Editing a nanobody against bacterial ClpS

The starting design is a nanobody of 113 residues, modelled against a largely helical face of the ATP-dependent Clp protease adapter protein ClpS. All structures and outcomes described here are computed predictions, and none has been checked by experiment.

Target sequence: MPATPPTPADPRHDAQVAVEDRTRAERPRRWKVVLHNDDYTTMAFVVHVLVTHFDKSPAEATHVMLQVHHKGSGVAGVYPRDVAETKVADVTAEARANEMPLKVTAEAE

Starting nanobody sequence: QVQLQESGGGLVQAGGSLRLSCAASGNISSNSASGWYRQAPGKEREFVAAIITVDITGYADSVKGRFTISRDNAKNTVYLQMNSLKPEDTAVYYCASGELKYWGQGTQVTVSS

Folding the sequences together gives this model.
């Protein structure tokens, strides 16, 4: 076969200095989606959310849910900012539709 | 008022088995999350196992494959079957129920070598 595959394309910056400054200035390029404990959201609902929105196995989801319960918060996943914000919005909407006050945040890693 | 009573603890030789029971009385939903924790002398209380509604269970890595949590809703009782016991399993075992908010008084498990 001729040449090796090309290296993954480095994103060509849009020729904007802001893109370089943003990369240099923002050490975290990823965002945590964090679930916060409360006295009213059920453990079964938290496990359901972790399985269906964050692709956890039931065992992994139970582990994260227990961290939320024991430590006050837990990381459901780490994503690019747009994905993390979408996860926050989608999970919050489902929680409110089920009358759960679950607080979900996107926080820079 | 919720009351949880553990039983089934005791002294057992390494490699042996025990079954712990946690009987609940009062207004606990039979579908609420329940579990077991343990505390060895000089150590922090640690998670052992949980049973969440609808046959979802979770285990600490140190007990996976050896311990099994189960529930009998007719008796409002949660069980921990402990097999292949090791001296490091020696601890006071606590039942937790009602979404892990209510705790029993604990039962001693001692595993001798």
């Amino acid at each position: 076969m001729p040449a090796t595959p090309p290296t993954p394309a480095d994103p060509r910056h849009d020729a904007q200095v802001a893109v370089e400054d943003r990369t240099r200035a923002e050490r975290p390029r990823r965002w945590k989606v964090v679930l916060h404990n409360d006295d009213y959201t059920t453990m079964a609902f938290v496990v359901h959310v972790l399985v269906t929105h964050f692709d956890k196995s039931p065992a992994e989801a139970t582990h994260v849910m227990l961290q939320v319960h024991h430590k006050g918060s837990g990381v459901a996943g780490v994503y690019p900012r747009d994905v993390a914000e979408t996860k926050v919005a989608d999970v919050t909407a489902e929680a409110r539709a089920n009358e759960m006050p679950l607080k979900v945040t996107a926080e820079a890693e | 008022q919720v009351q949880l009573q553990e039983s089934g603890g005791g002294l057992v030789q390494a490699g042996g088995s025990l079954r712990l029971s946690c009987a609940a009385s009062g207004n606990i939903s039979s579908n609420s999350a329940s579990g077991w924790y343990r505390q060895a002398p000089g150590k922090e209380r640690e998670f052992v196992a949980a049973i969440i509604t609808v046959d979802i269970t979770g285990y600490a890595d140190s007990v996976k494959g050896r311990f099994t949590i189960s529930r009998d809703n007719a008796k409002n009782t949660v069980y921990l079957q402990m097999n292949s016991l090791k001296p490091e399993d020696t601890a006071v075992y606590y039942c937790a129920s009602g979404e892990l908010k209510y705790w029993g008084q604990g039962t001693q498990v001692t595993v001798s070598s």

Residues are numbered sequentially along each chain, without an antibody numbering scheme. The binder gathers around the target's M43, touching it with A33 from CDR1, I52 from CDR2, and E99 and L100 from CDR3. Nearby, the binder's I56 rests on the target's V47, and its K101 hydrogen-bonds to the backbone of the target's D39. The framework also takes part: F47 lies against the target's L66, and Y37 hydrogen-bonds to the target's H70. Each variant is made from the best design so far, called the parent, and is compared with it.

The first edit is E to W at position 99 of the binder. The glutamate leans on the target's M43 and hydrogen-bonds to its backbone. Predicted binding is much weaker, and the variant has no reliable placement on the target. M43 begins a helix, where exposed backbone NH groups suit an acidic partner, and a bulky indole probably cannot fill that role.

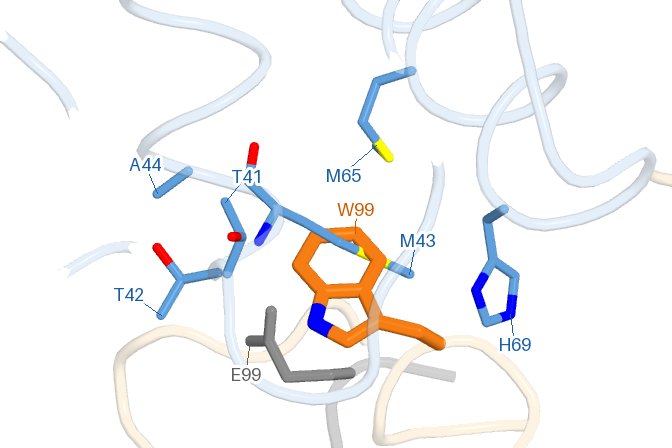
E to W at position 99, laid onto the parent's pose near the target's T42, M43 and A44, with the old side chain gray, the new one orange and target residues blue. These views use one predicted model apiece and draw its polar contacts as dashes; only those that persist from model to model count as bonds in the text.

The next variant changes L to T at position 100, where the leucine touches the target's M43 and H69. It scores far below the parent, with no dependable pose. Threonine is shorter and more polar, so it likely leaves part of this surface uncovered.

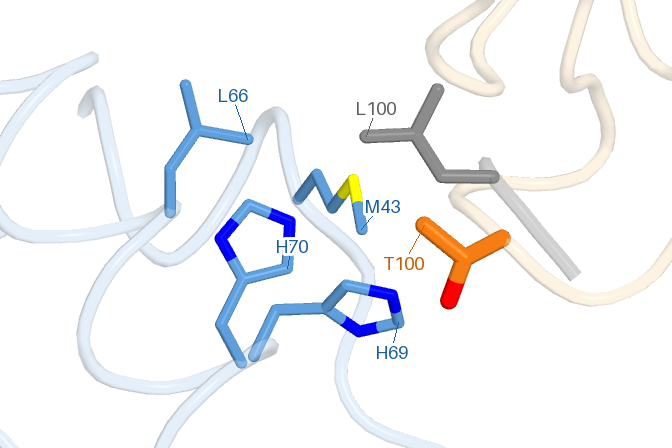
L to T at position 100, laid onto the parent's pose beside the target's M43 and H69.

In CDR2, the edit I to M at position 52 replaces a side chain nestled against the target's M43, A44 and M65. This is expected to reduce affinity sharply, and the model cannot settle on a complex. Methionine is also hydrophobic, which suggests that isoleucine's compact, branched shape matters.

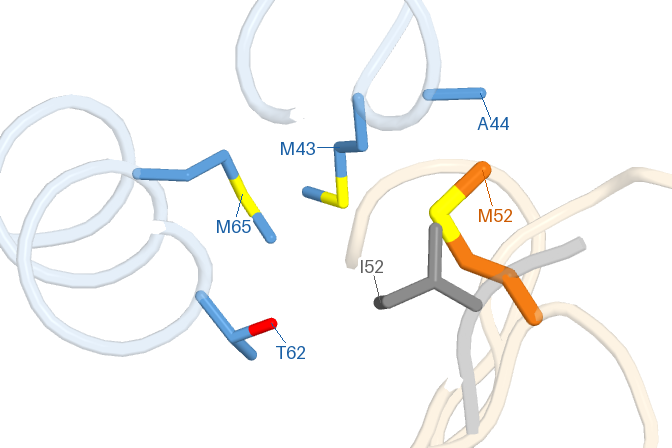
I to M at position 52, laid onto the parent's pose among the target's M43, A44 and M65.

The same isoleucine, with the same neighbours, is exchanged in the edit I to W at position 52. The variant is greatly inferior by the score, and its placement is uncertain. A large, rigid ring may simply not fit the space that isoleucine occupies.

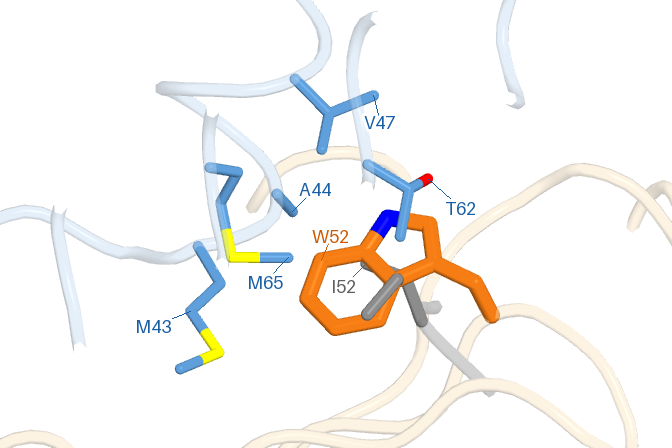
I to W at position 52, with the target's M43, A44, V47 and M65.

With E to I at position 99, the residue bonded to the backbone of the target's M43 becomes a branched hydrocarbon. Predicted binding falls steeply, and no trustworthy pose emerges. Isoleucine's side chain cannot hydrogen-bond, and nonpolar contact with M43 apparently does not compensate.

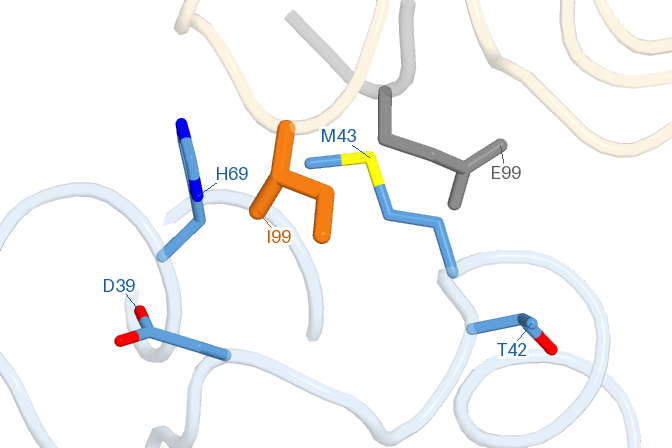
E to I at position 99, laid onto the parent's pose near the target's T42 and M43.

In CDR1, A to R at position 33 replaces a methyl group that touches the target's M43. The variant scores well below the parent and lacks a credible binding arrangement. Arginine probably brings too much bulk, along with a charge, to a close nonpolar contact.

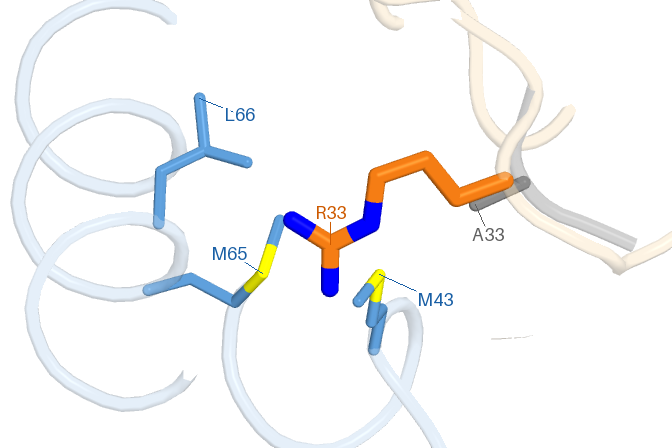
A to R at position 33, laid onto the parent's pose by the target's M43, M65 and L66.

Another variant carries L to Q at position 100, again changing the residue that lies against the target's M43 and H69. Its predicted binding is far weaker, with the pose left unresolved. Glutamine has ample reach, so the likely trouble is a polar amide where leucine offers hydrocarbon.

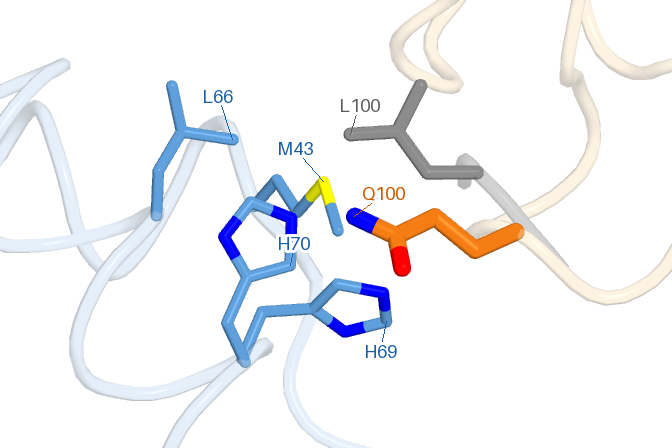
L to Q at position 100, laid onto the parent's pose beside the target's M43 and H69.

The edit T to F at position 53 enlarges a CDR2 residue that only grazes the target's A44. By the score, the result is much inferior, and the model finds no convincing complex. So light a contact does not explain the loss, although the ring might crowd the target or disturb the loop.

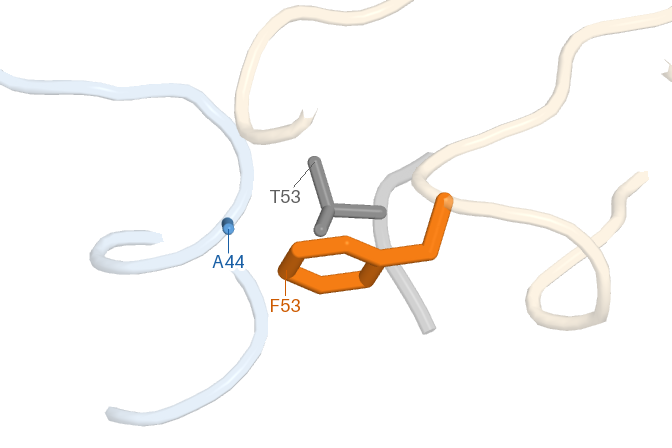
T to F at position 53, laid onto the parent's pose next to the target's A44.

E to R at position 99 reverses the charge of the side chain that touches the target's M43 and bonds to its backbone. A large reduction in affinity is expected, and the binder cannot be placed with confidence. Arginine donates hydrogen bonds, making it a poor match for a helix end that probably needs an acceptor.

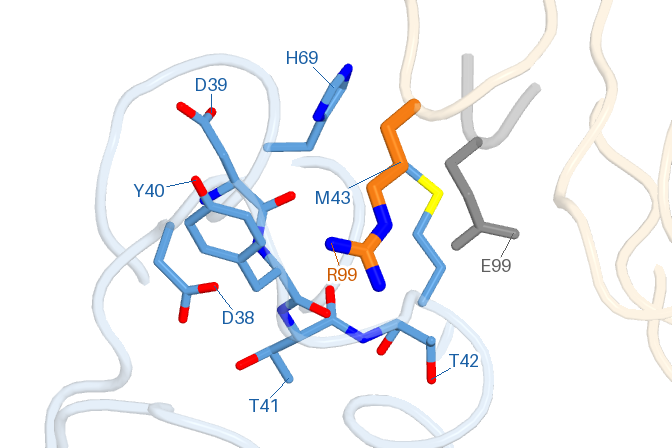
E to R at position 99, laid onto the parent's pose near the target's D38 to M43 and H69.

L to E at position 100 puts an acid in place of the leucine beside the target's M43 and H69. This variant falls far below the parent in score and has no secure pose. Glutamate can pair with histidine in principle, but here the cost of shielding its charge from water likely outweighs any such benefit.

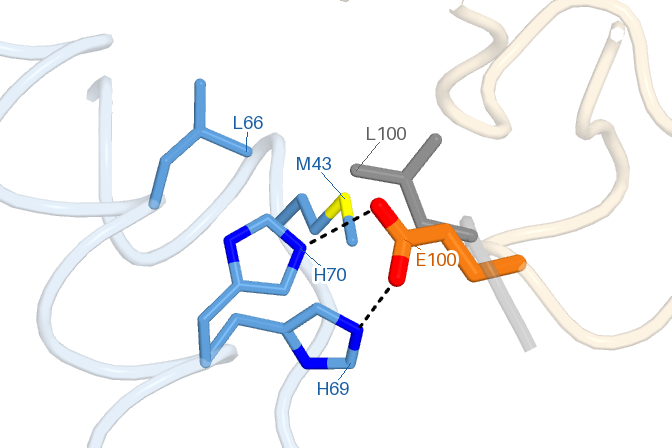
L to E at position 100, with the target's M43, L66, H69 and H70.

The edit A to M at position 33 lengthens the small side chain facing the target's M43 while keeping it nonpolar. Predicted binding is much weaker, and no reliable complex forms. Since neutral methionine fares poorly as arginine does, lack of room is the simplest explanation for both.

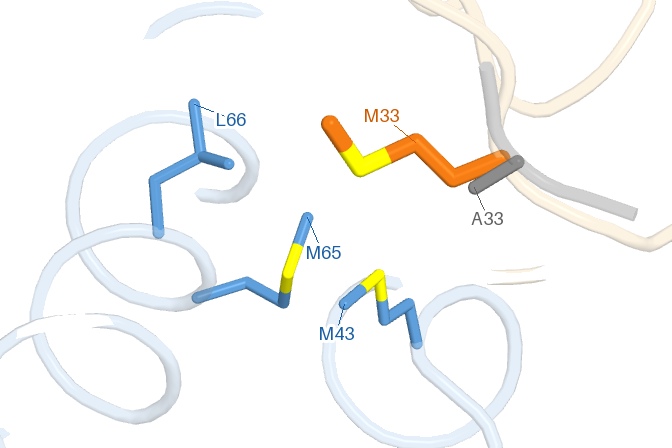
A to M at position 33, with the target's M43, M65 and L66.

Next comes I to F at position 56, in CDR2, where the isoleucine rests on the target's V47. The variant is far superior by the score and becomes the new parent. Phenylalanine keeps the contact with V47 and extends to the target's V51, P58 and A61, while the binder's A50 now meets the target's L66. The broad ring appears to cover a hydrophobic patch of which isoleucine reaches only the edge.

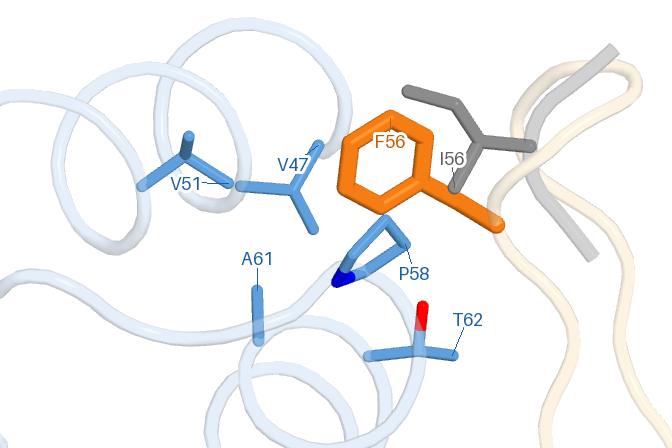
I to F at position 56, with the target's V47, V51, P58 and A61.

With F56 in place, E to R at position 99 is tried again. The glutamate still touches the target's M43 and bonds to its backbone. The variant scores far below its parent, and its pose is unreliable. Better packing in CDR2 does not seem to offset the loss of the acid in CDR3.

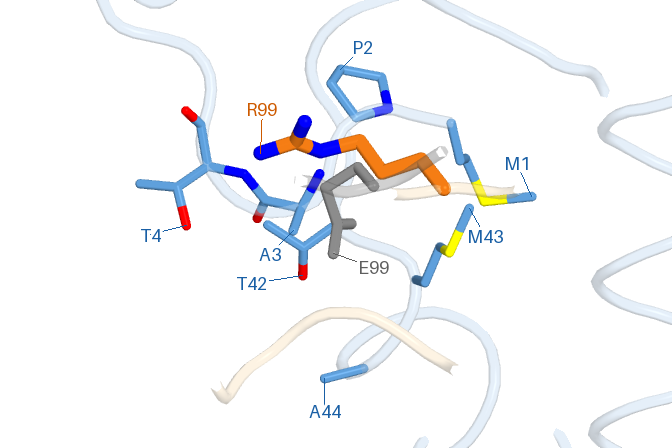
E to R at position 99, with the target's T42, M43 and A44 and its N-terminal residues M1 to T4.

I to M at position 52 is also repeated on this parent, in which the isoleucine contacts the target's M43, A44, T62 and M65. The edit is expected to reduce affinity greatly, and leaves no well-defined complex. The same result in both backgrounds supports the inference that this site selects for shape as well as hydrophobicity.

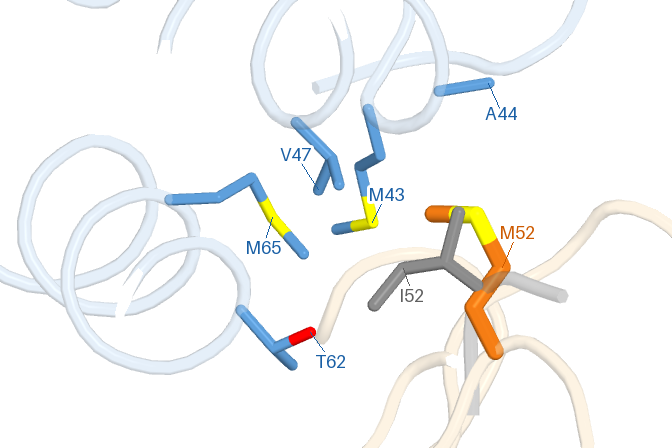
I to M at position 52, with the target's M43, A44, T62 and M65.

F to L at position 56 exchanges the ring lying across the target's V47, V51, P58 and A61 for an aliphatic side chain. Predicted binding becomes far weaker, with no placement that can be trusted. Leucine, like the original isoleucine, probably lacks the breadth to span this patch.

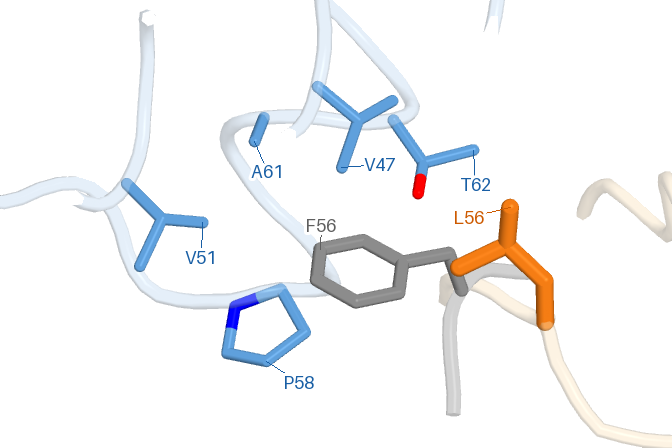
F to L at position 56, with the target's V47, V51, P58 and A61.

The edit L to S at position 100 shortens the side chain that meets the target's M43 and H69. The variant is markedly inferior by the score. Serine makes a hydrogen bond to H69, but leucine's packing disappears, as does the bond from the binder's K101 to the backbone of the target's D39. A new hydrogen bond can thus accompany a large predicted loss, here probably because it costs so much nonpolar contact.

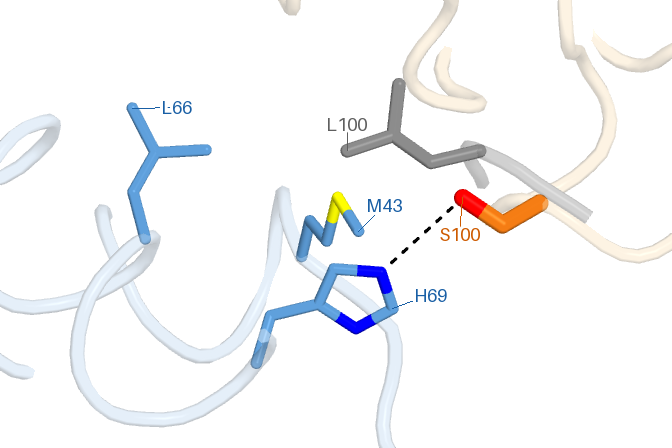
L to S at position 100, with the target's M43, L66 and H69.

E to D at position 99 removes a methylene from the acid that touches the target's M43 and bonds to its backbone. The edit is expected to enhance affinity, and this variant, carrying F56 and D99, becomes the parent. Aspartate preserves both interactions with M43. Elsewhere, the binder's I52 trades the target's A44 for V47, and the binder's D55 comes against the target's P58. The shorter acid may hold the same bond with less flexibility and let CDR2 settle a little differently.

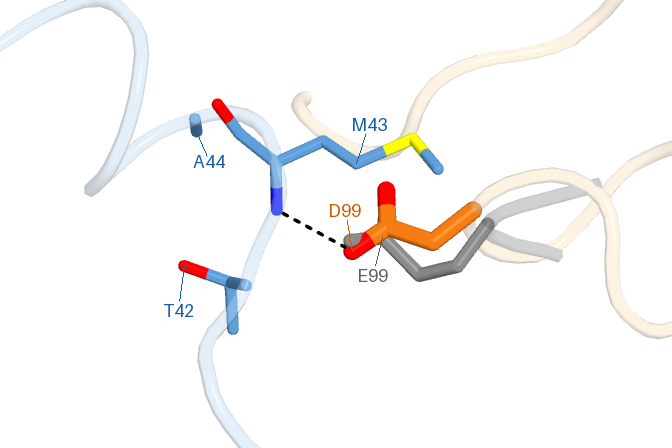
E to D at position 99, with the target's T42, M43 and A44.

In this parent, I to T at position 52 alters a residue that sits against the target's V47 and M65. The variant scores far lower, and the model gives it no dependable pose. Threonine keeps the branching but is smaller and carries a hydroxyl. Taken with methionine and tryptophan, it suggests that size, shape and nonpolar character all count here.

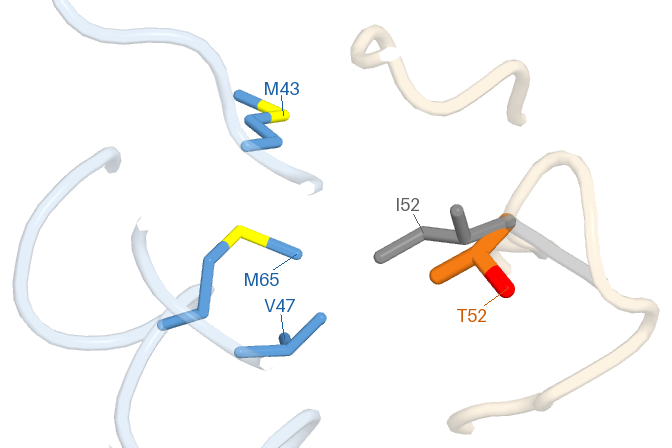
I to T at position 52, laid onto the parent's pose by the target's M43, V47 and M65.

The edit T to E at position 57 adds a charge to a CDR2 residue that just brushes the target's A59 and T62. Predicted binding is essentially unchanged, and the parent is kept. Glutamate makes the same glancing contacts, probably leaving its charge in solvent at the rim of the interface.

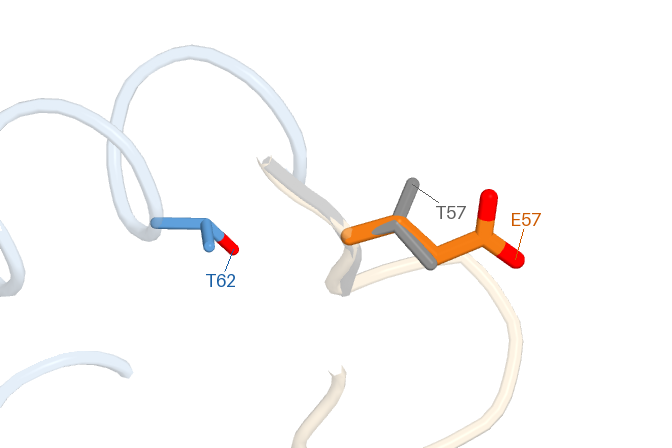
T to E at position 57, with the target's T62.

The best design overall combines I to F at position 56 with E to D at position 99. It scores far above the starting design, and its interface is predicted with confidence.

Final nanobody sequence: QVQLQESGGGLVQAGGSLRLSCAASGNISSNSASGWYRQAPGKEREFVAAIITVDFTGYADSVKGRFTISRDNAKNTVYLQMNSLKPEDTAVYYCASGDLKYWGQGTQVTVSS

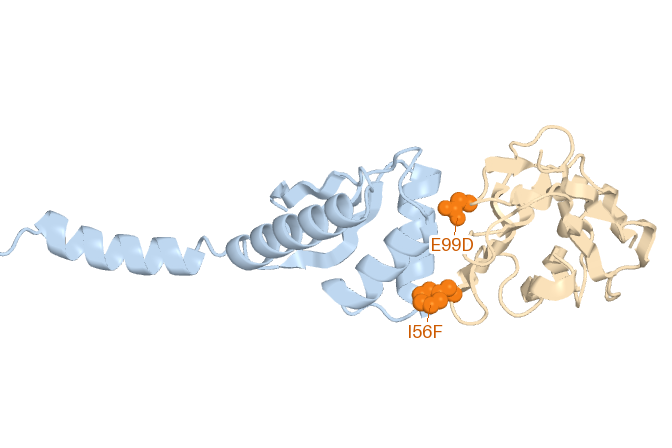
The whole final complex, with the target pale blue, the binder pale orange and the side chains that differ from the start as orange spheres.

Against this face of ClpS, the predictions favor a binder that pairs an acid at the start of the M43 helix with closely fitted hydrophobic side chains. Binder position 99 supplies the bond to the target's M43 backbone, with aspartate preferred to glutamate. Position 56 does best with phenylalanine, whose ring covers the target's V47, V51 and P58. Isoleucine suits position 52, against the target's V47 and M65, and small alanine suits position 33, against M43. Leucine is favored at position 100, beside the target's M43 and H69, though only polar alternatives were tried. The binder's Y37, F47 and A50 complete the interface at the target's L66 and H70, but their preferences are unexplored.

The predictions argue against replacing the acid at 99 with a nonpolar or positive residue, enlarging 33, making 100 polar, or exchanging the ring at 56 for a smaller aliphatic group. They also disfavor methionine, tryptophan or threonine at 52 and phenylalanine at 53. A light contact is therefore no guarantee that a position is free to change, although position 57 accepts glutamate with little predicted effect.